# Swapping residues in an antibody Fv against a Rothia BetR-domain protein

The target is the transcription regulator BetR N-terminal domain-containing protein from Rothia.

Target sequence: MYFMNTGRSISVEVGMNVRAELARSGQTIAAAATALNMSAPAFRRRLKGQVPFNVAELKEIQRITGTPFSDLVKVTEKAIAV

Starting Fv, numbered sequentially along each chain: VH: QVQLQQSGAELVRPGTSVKISCKASGYDSSDSWLGWVKQRPGHGLEWIGDIYPGEGKINYNEKFKGKATLTADTSSSTAYMQLSSLTSEDSAVYFCATNLAYGQYWGQGTTLTVSS VL: DIQMTQSSSSFSVSLGDRTTITCKASEDISGRLAWFQQKPGNAPRLLISGASILRTGVPSRFSGSGSGKDYTLSITSLQTEDVATYYCQQYYKKPRTFGGGTKLEIK

Predicted structure:
């Protein structure tokens, strides 16, 4: 089976997950950036996937959002059948 | 110190309206979600809705659309919930609450009694 | 809306005992489950979020577990200050919804 797929990078998908879980838990970008000891612009670069979140940052996101870690790092990458 | 201070108890007649306030201090209330919760005696808790004052975003529980109206005044750091067309079913304690990075904070509650 | 059911409305327990409070969701909430403690005259206090993440300042005798639709709050070595009503809440979908509460009583 063959089909076209335009996948997003892992960093972009993790950033999307973090943004969704902040919204779900009622946390703001500014509050999350403060919790990670970084500026809001630096945090937004991670949300866009321009800089990857590291493990320590994701653990802190897990703590403030109450999200299972596996859901933060969940990606939809699939092997593309040719 | 983060504090949410609510307005005092209200005793009102059916069919009227009431406006409950929640004044925030110790943090930037324009940049955080503020939620509202209803608690009737012997009935548990119901989420009414929330408001993000800095962007004017509001979410309502469908059960409370038409009953509750959420507003905020960012210059005074005060959020409001107006309850309209009051009935005895609206008699409850109402709480405001916010999640911040370092903890969850609640107002002290406002008791509303709707009595004929 | 997702209904949250706490099947027991009250428990009588002895000091020092272990007790378990259960909460069932009407659909899978993928661990977005919080537990609150409330004493008479006070606002609720968040104990646990994410089903199992203990919030800062909450005693370690509290723990949470569960997945899917089924969740539990455990209190080991019950203390007098733990006498309260406990509520679960899902925050998976809006509107957020609470269980009916479980009141812990002594003896």
């Amino acid at each position: 089976m063959y089909f076209m797929n335009t996948g997003r990078s892992i960093s972009v998908e993790v950033g999307m997950n973090v943004r969704a879980e902040l919204a779900r838990s009622g946390q703001t970008i500014a509050a999350a950036a403060t919790a990670l000891n970084m500026s809001a612009p630096a945090f937004r670069r991670r949300l866009k996937g321009q800089v990857p979140f590291n493990v320590a940052e994701l653990k802190e996101i897990q703590r403030i959002t109450g999200t299972p870690f596996s859901d933060l790092v969940k990606v939809t990458e699939k092997a593309i059948a040719v | 110190q983060v504090q949410l201070q609510q307005s005092g108890a209200e005793l009102v007649r059916p069919g009227t309206s009431v406006k409950i306030s929640c004044k925030a201090s110790g943090y930037d209330s324009s940049d955080s979600w503020l939620g509202w919760v209803k608690q009737r005696p012997g009935h548990g808790l119901e989420w009414i809705g929330d408001i993000y004052p800095g962007e004017g975003k509001i979410n309502y529980n469908e059960k409370f659309k038409g009953k509750a109206t959420l507003t905020a005044d960012t210059s005074s750091s005060t959020a409001y919930m107006q309850l309209s067309s009051l009935t005895s079913e609206d008699s409850a304690v109402y709480f405001c609450a916010t999640n911040l990075a370092y903890g969850q904070y609640w107002g002290q509650g406002t008791t509303l009694t709707v009595s004929s | 809306d997702i209904q949250m059911t706490q099947s027991s409305s009250s428990f009588s327990v002895s000091l020092g005992d272990r007790t378990t409070i259960t909460c069932k969701a009407s659909e899978d909430i993928s661990g977005r489950l919080a537990w609150f403690q409330q004493k008479p005259g006070n606002a609720p206090r968040l104990l646990i979020s994410g089903a199992s993440i203990l919030r800062t300042g909450v005693p370690s005798r509290f723990s949470g577990s569960g997945s899917g639709k089924d969740y539990t709050l455990s209190i080991t070595s019950l203390q007098t200050e733990d006498v309260a009503t406990y509520y679960c809440q899902q925050y998976y979908k809006k509107p957020r919804t609470f269980g009916g509460g479980t009141k812990l009583e002594i003896k």

All structures and changes in binding here are computed predictions, not measurements.

## Round 1: light-chain Y91F

Light-chain Y91, in CDR-L3, rests against target R24 and hydrogen-bonds to the backbone of target T65 and G66. Removing its hydroxyl is predicted to leave binding about the same, so the starting design remains the baseline, the best design so far.

F91 loses the hydrogen bonds but still lies against target R24. The hydroxyl therefore seems to add little on balance.

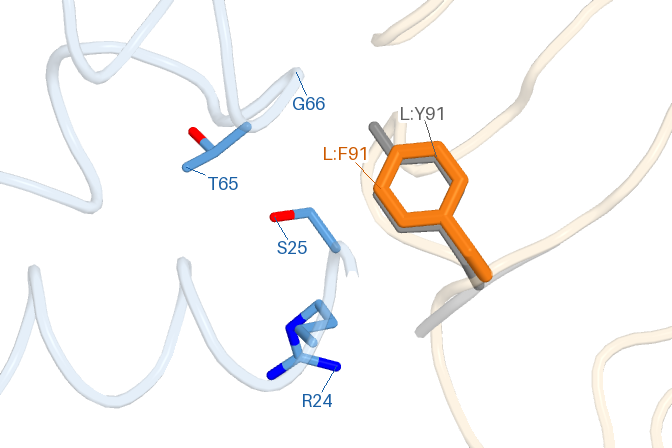
Light-chain Y91F, with the old side chain in gray, the new one in orange, and target R24, S25, T65 and G66 in blue. The close-ups each come from a single predicted structure, whose polar contacts are dashed; only those that persist from model to model count as bonds in the text.

## Round 2: heavy-chain D31Y + Y102H + light-chain R32D

The backbone of heavy-chain D31 hydrogen-bonds to target T28, and heavy-chain Y102 grazes target A35. Light-chain R32, in CDR-L1, forms salt bridges with target E21 and D71 and lies against target R24 despite their like charges.

The combination is expected to reduce affinity sharply and is dropped. No reliable pose emerges. Placing an aspartate beside acidic target residues is a plausible cause, though the swaps cannot be separated here.

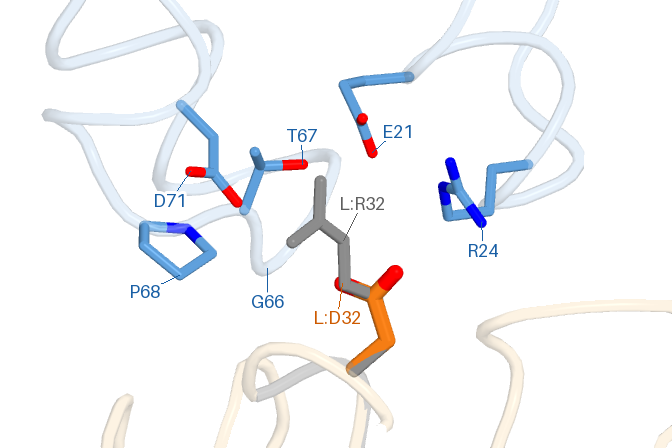
Light-chain R32D, overlaid on the earlier pose, with target E21, R24, P68 and D71.

## Round 3: light-chain R32N

This swap changes only the arginine that bridges target E21 and D71. It is predicted to impair binding severely, and the baseline stays.

The Fv can no longer be placed with confidence. Asparagine is neutral and shorter, which suggests that losing arginine's charge and reach is damaging even without added repulsion.

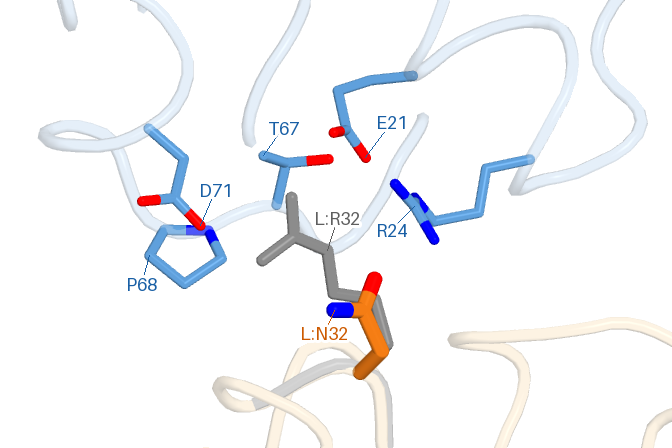
Light-chain R32N, overlaid on the earlier pose, near target E21, R24 and D71.

## Round 4: heavy-chain A101Y + light-chain R32D + R55K

Heavy-chain A101, in CDR-H3, sits against target A31, and its backbone hydrogen-bonds to target R63. Light-chain R55, in CDR-L2, bonds to the backbone of that same arginine, close to its positive charge. Light-chain R32 pairs with target E21 and D71.

Together the swaps are expected to reduce affinity greatly, and none is kept. The pose is too uncertain to read. Losing light-chain R32 could be enough to explain this, so little is learned about the other swaps.

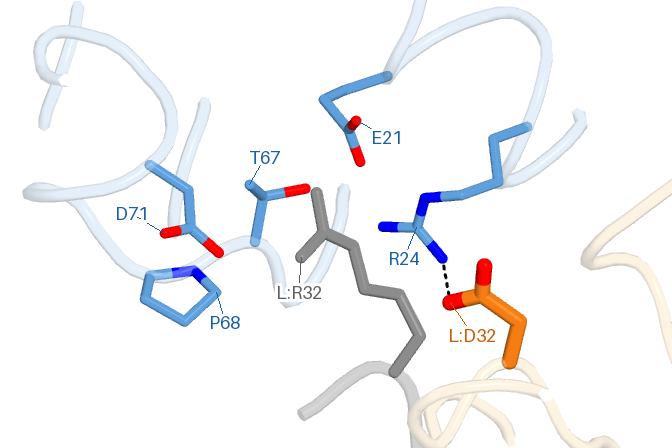
Light-chain R32D among target E21, R24, T67, P68 and D71.

## Round 5: heavy-chain A101D

Aspartate replaces the small alanine that contacts target A31 and R63. This is predicted to impair binding, so alanine stays.

D101 makes no lasting target contact. Heavy-chain Y102 gains contact with target I64, while light-chain Y91 loses its bond to target T65. A carboxylate is costly to strip of water and probably suits the nonpolar spot beside target A31 poorly.

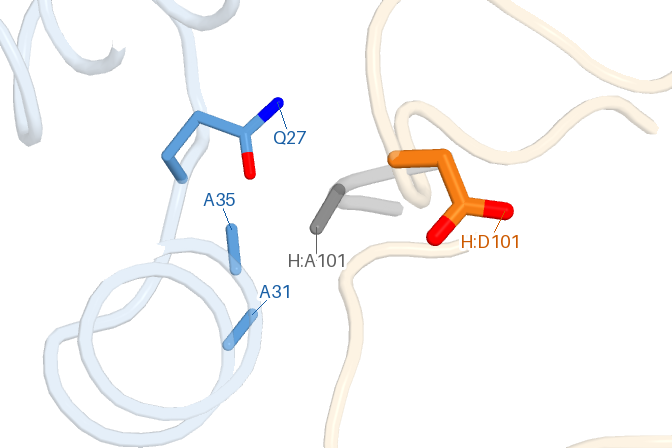
Heavy-chain A101D beside target Q27, A31 and A35.

## Round 6: heavy-chain N99T + light-chain G50S + T56H

Heavy-chain N99, in CDR-H3, hydrogen-bonds to the backbone of target S25. In CDR-L2, light-chain G50 and T56 only brush target G66 and R63, respectively.

The set is predicted to impair binding badly and is discarded. There is no dependable pose to inspect. Threonine may be too short to keep the hydrogen bond, or serine may crowd the interface, but neither effect is isolated.

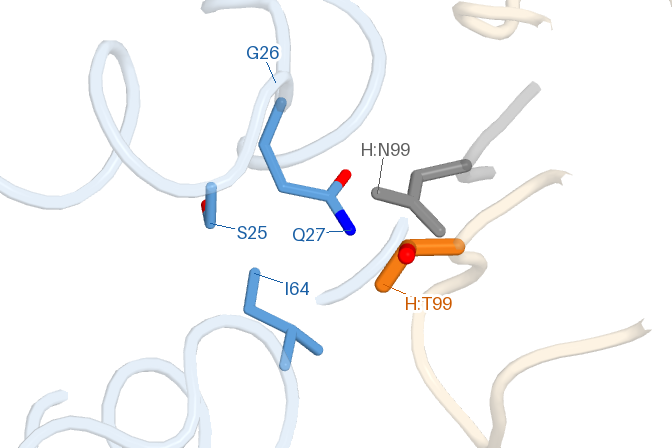
Heavy-chain N99T with target S25, G26, Q27 and I64.

## Round 7: light-chain G31N

Light-chain G31, in CDR-L1, has only glancing contact with target G66. With asparagine there, affinity is expected to stay about level, and the baseline is unchanged.

N31 reaches target P68, while light-chain Y91 loses its bond to target T65. These changes may offset each other, or both may be minor.

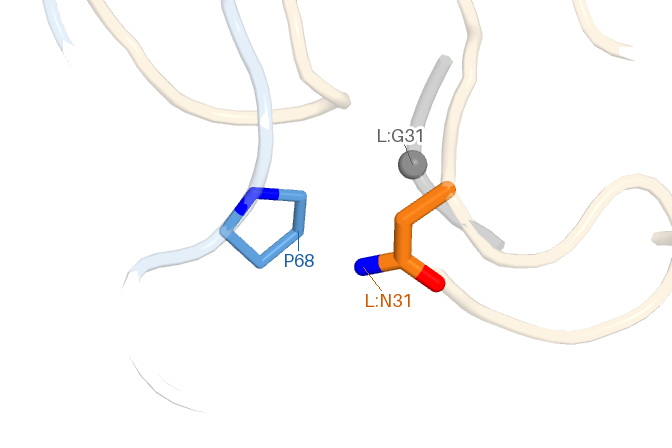
Light-chain G31N next to target P68.

## Round 8: heavy-chain Y52S

Heavy-chain Y52, in CDR-H2, leans on target T28. Trimming it to serine is predicted to make little difference to binding, and the baseline keeps tyrosine.

S52 has no persistent target contact, so the ring's packing appears dispensable. A visible contact is not necessarily an important one.

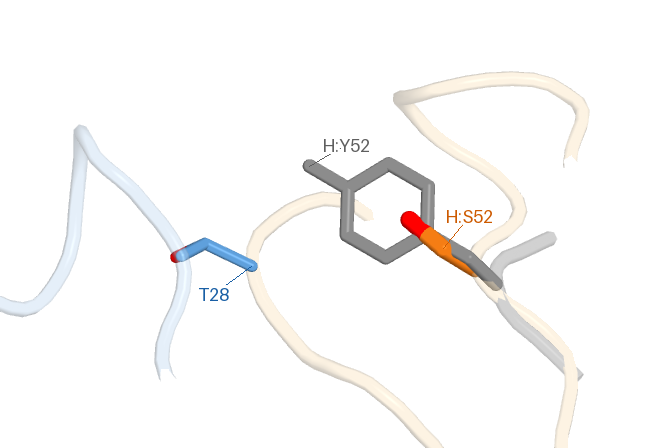
Heavy-chain Y52S next to target T28.

## Round 9: heavy-chain L34I

Heavy-chain L34, in CDR-H1, makes no stable contact with the target. The swap is expected to enhance affinity, and I34 enters the baseline.

Isoleucine does not engage the target either, so contacts do not explain the gain. Its branching near the backbone might help support the loop, but that is a guess.

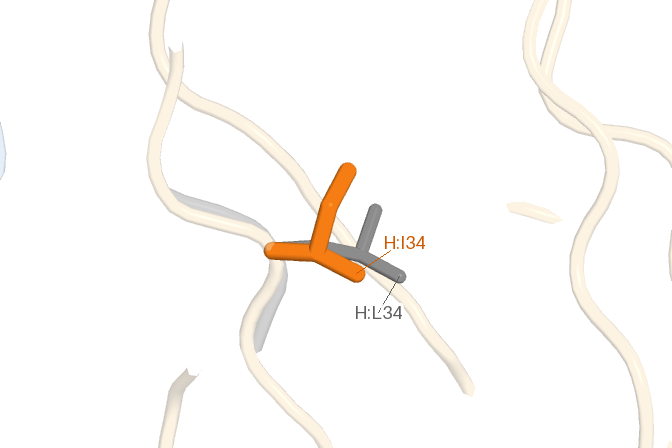
Heavy-chain L34I, with no target residue near enough to draw.

## Round 10: heavy-chain L100R + light-chain R32K + R55Y

Heavy-chain L100, in CDR-H3, skims target Q27. Light-chain R32 bridges target E21 and D71, and light-chain R55 bonds to the backbone of target R63.

These swaps are expected to reduce affinity steeply and are left behind. No trustworthy pose results. Keeping a positive charge at light-chain 32 is not enough in this combination. Lysine may lack the hydrogen-bonding geometry of arginine, although either companion swap could be responsible.

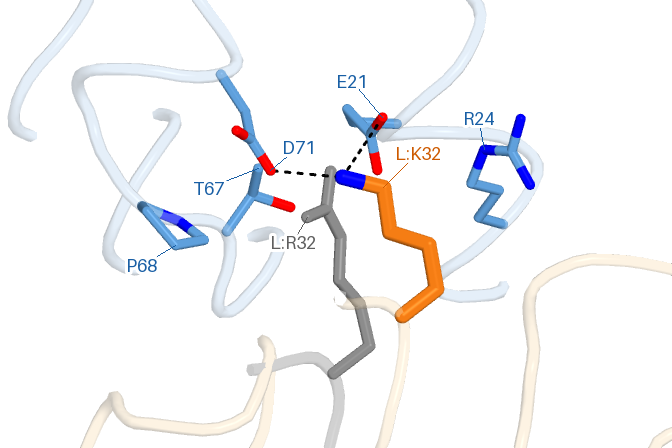
Light-chain R32K with target E21, R24, T67, P68 and D71.

## Round 11: light-chain R55Y

Here the arginine that bonds to the backbone of target R63 is replaced alone. The swap is predicted to impair binding and is not adopted.

Y55 finds no steady partner. The lost hydrogen bond apparently matters more than any relief from having like charges close together.

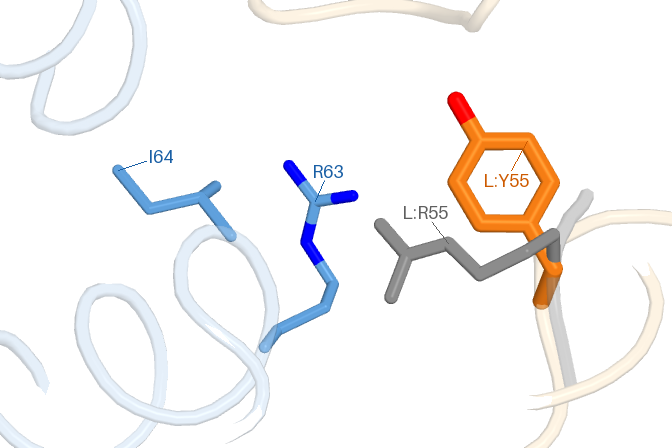
Light-chain R55Y near target R63 and I64.

## Round 12: heavy-chain L100I

The leucine that lightly touches target Q27 becomes its isomer. This is predicted to improve binding, so I100 joins heavy-chain I34 in the baseline.

I100 still only grazes target Q27, but its neighbors gain contacts. The backbone of heavy-chain A101 now hydrogen-bonds to target Q27, and heavy-chain Y102 settles against target R63, although light-chain Y91 loses its bond to target T65. The benefit probably comes from how CDR-H3 is seated.

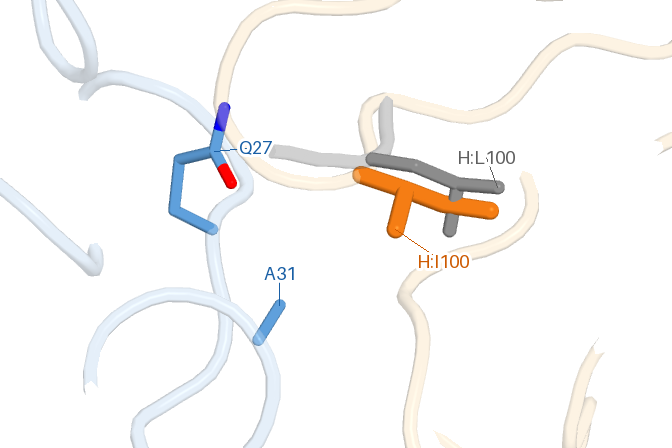
Heavy-chain L100I beside target Q27 and A31.

## Round 13: light-chain R32N

In the current baseline, light-chain R32 bridges target E21 and D71 and lies against target R24, P68 and D71. Asparagine is again expected to reduce affinity drastically, so arginine stays.

Once more, no convincing pose is found. The heavy-chain gains do not seem to lessen the dependence on this arginine.

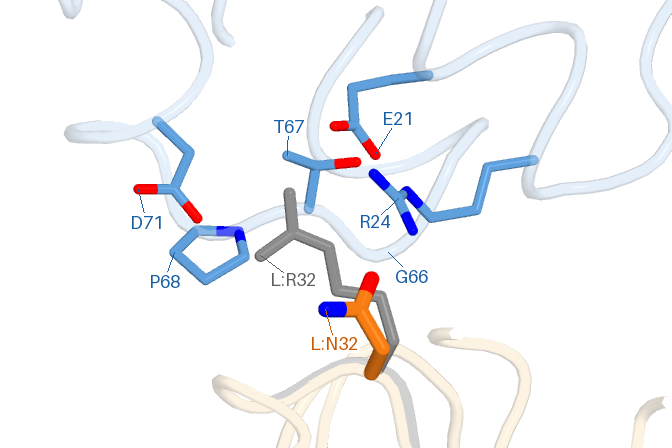
Light-chain R32N, superimposed on the earlier pose, with target E21, R24, P68 and D71.

## Round 14: heavy-chain D31S + light-chain G50R + R55Q

Heavy-chain D31, in CDR-H1, bonds through its backbone to target T28 and touches target A30. Light-chain G50 brushes target G66, and light-chain R55 bonds to the backbone of target R63.

The trio is predicted to impair binding severely and is rejected. Its contacts cannot be assigned reliably. A bulky arginine may not fit where glycine was, and glutamine may fall short of the target backbone, but the blame cannot be divided.

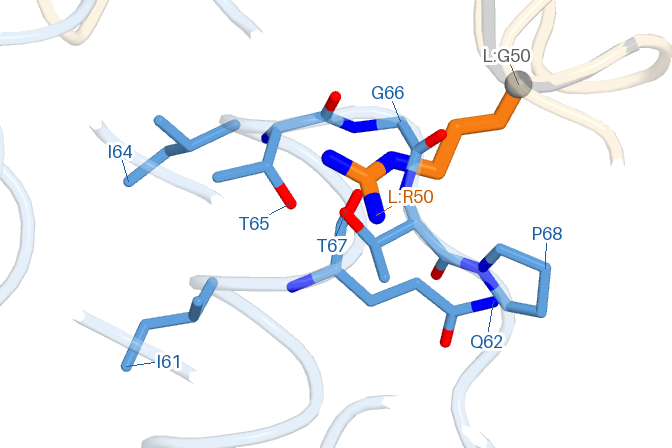
Light-chain G50R, overlaid on the earlier pose, with target I61, Q62 and I64 through P68.

## Round 15: heavy-chain I34L + light-chain G31K + R55Y

Heavy-chain I34 has no regular target contact, light-chain G31 skims target G66, and light-chain R55 bonds to the backbone of target R63. Changing them together is expected to reduce affinity, and the baseline holds.

K31 meets target P68, while L34 and Y55 lack stable target contacts. Rounds 9 and 11 suggest that those latter swaps could account for the loss, leaving the lysine's own effect unknown.

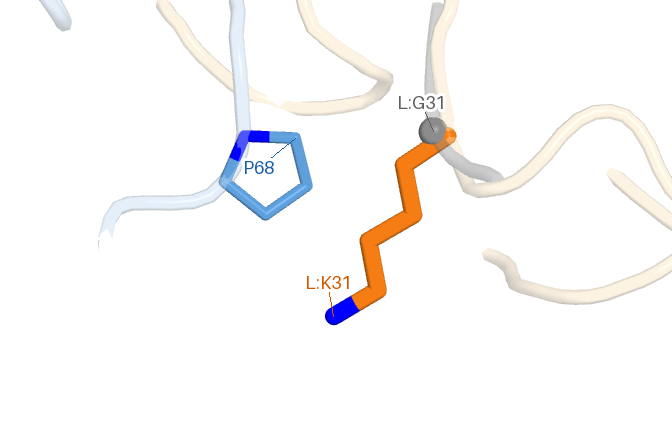
Light-chain G31K next to target P68.

## Round 16: light-chain G50A

This swap adds just a methyl group to the glycine that grazes target G66. It is predicted to impair binding greatly, and glycine is retained.

A50 presses against target G66 and T67, so more contact is no help here. The target loop probably needs the room that glycine leaves, or CDR-L2 needs glycine's backbone freedom. Either reading fits the serine and arginine variants in rounds 6 and 14.

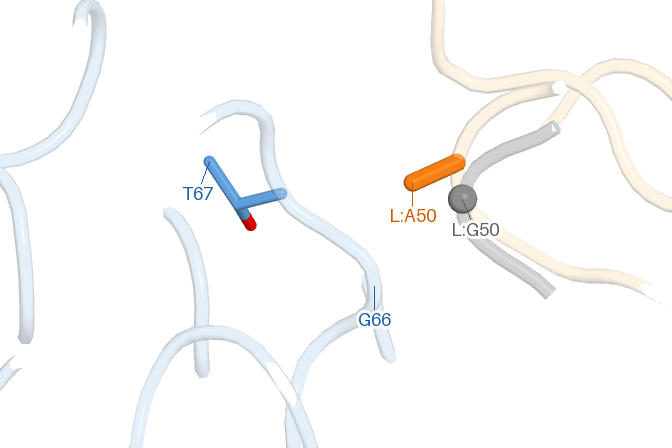
Light-chain G50A beside target G66 and T67.

## Round 17: heavy-chain Y102F

Heavy-chain Y102, in CDR-H3, now nestles against target A35, R63 and I64 and hydrogen-bonds to target E60. Phenylalanine is expected to reduce affinity, so tyrosine stays.

F102 keeps the packing but loses the bond, which points to the hydroxyl. Unlike the hydroxyl removed in round 1, this one has a charged partner, which may make it more valuable.

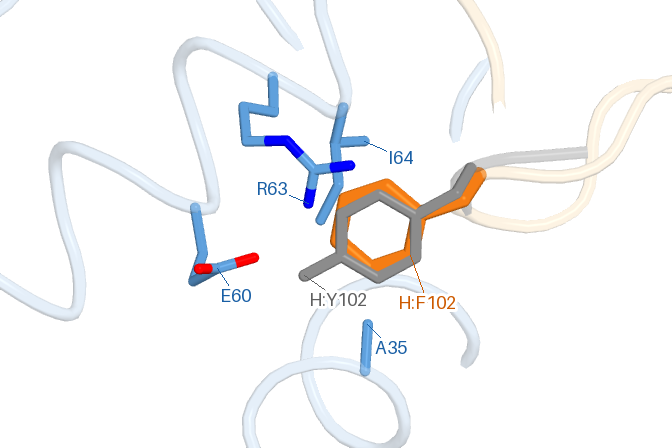
Heavy-chain Y102F with target A35, E60, R63 and I64.

## Round 18: light-chain S30R + G31N + Y91F

In CDR-L1, light-chain S30 lightly touches target P68 and D71, and light-chain G31 brushes target G66. Light-chain Y91 rests on target R24 and bonds to the backbone of target G66. The combination is predicted to improve binding and becomes the baseline.

R30 forms a salt bridge with target D71, though it sits near the like charge of target K74. N31 contacts target P68, and F91 gives up the hydrogen bond while lying against target R24 and S25. Since G31N and Y91F were each neutral on an earlier baseline, the salt bridge is a tempting explanation. However, S30R is never tested alone, so the gain belongs to the set.

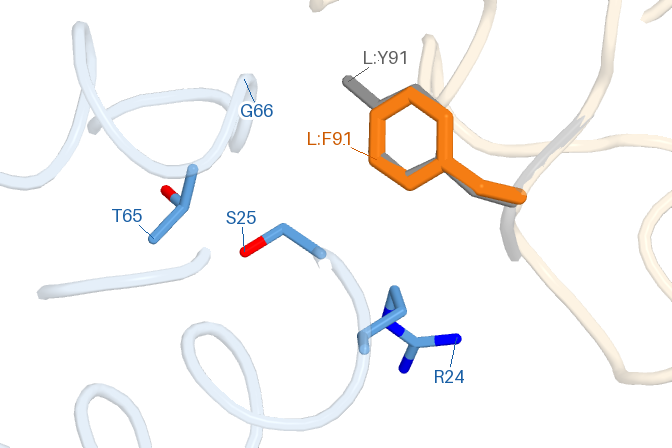
Light-chain Y91F with target R24, S25, T65 and G66.

## The resulting design

The best design comes from round 18 and carries heavy-chain L34I + L100I and light-chain S30R + G31N + Y91F. Together these swaps are expected to enhance affinity greatly over the start, and the interface is modelled with confidence.

Final Fv: VH: QVQLQQSGAELVRPGTSVKISCKASGYDSSDSWIGWVKQRPGHGLEWIGDIYPGEGKINYNEKFKGKATLTADTSSSTAYMQLSSLTSEDSAVYFCATNIAYGQYWGQGTTLTVSS VL: DIQMTQSSSSFSVSLGDRTTITCKASEDIRNRLAWFQQKPGNAPRLLISGASILRTGVPSRFSGSGSGKDYTLSITSLQTEDVATYYCQQFYKKPRTFGGGTKLEIK

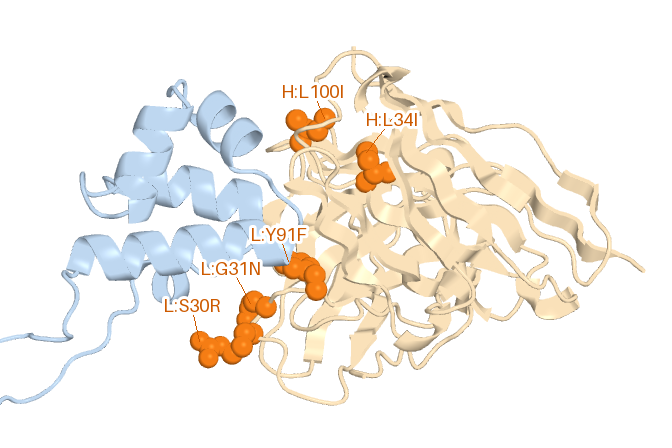
The final complex, with the target in pale blue, the Fv in pale orange and side chains that differ from the start as orange spheres.

## What this target wants from a binder

The predictions most clearly favor arginine at light-chain 32, facing target E21 and D71, and glycine at light-chain 50, beside target G66. They also favor arginine at light-chain 55 to reach the backbone of target R63, and tyrosine at heavy-chain 102 for both its ring and its bond to target E60. Alanine is preferred to aspartate at heavy-chain 101. Isoleucine is preferred to leucine at heavy-chain 34 and 100, apparently for indirect reasons.

Around target R24 and S25, the modelled interface accepts tyrosine or phenylalanine at light-chain 91, with phenylalanine favored in the company of light-chain R30 and N31. Heavy-chain N99 and light-chain Y92 and R96 supply hydrogen bonds there, though none is tested alone. The ring at heavy-chain 52 appears optional.

The predictions argue against removing the positive charge at light-chain 32, adding even a small side chain at light-chain 50, putting tyrosine at light-chain 55, placing an acid at heavy-chain 101, or losing the hydroxyl at heavy-chain 102.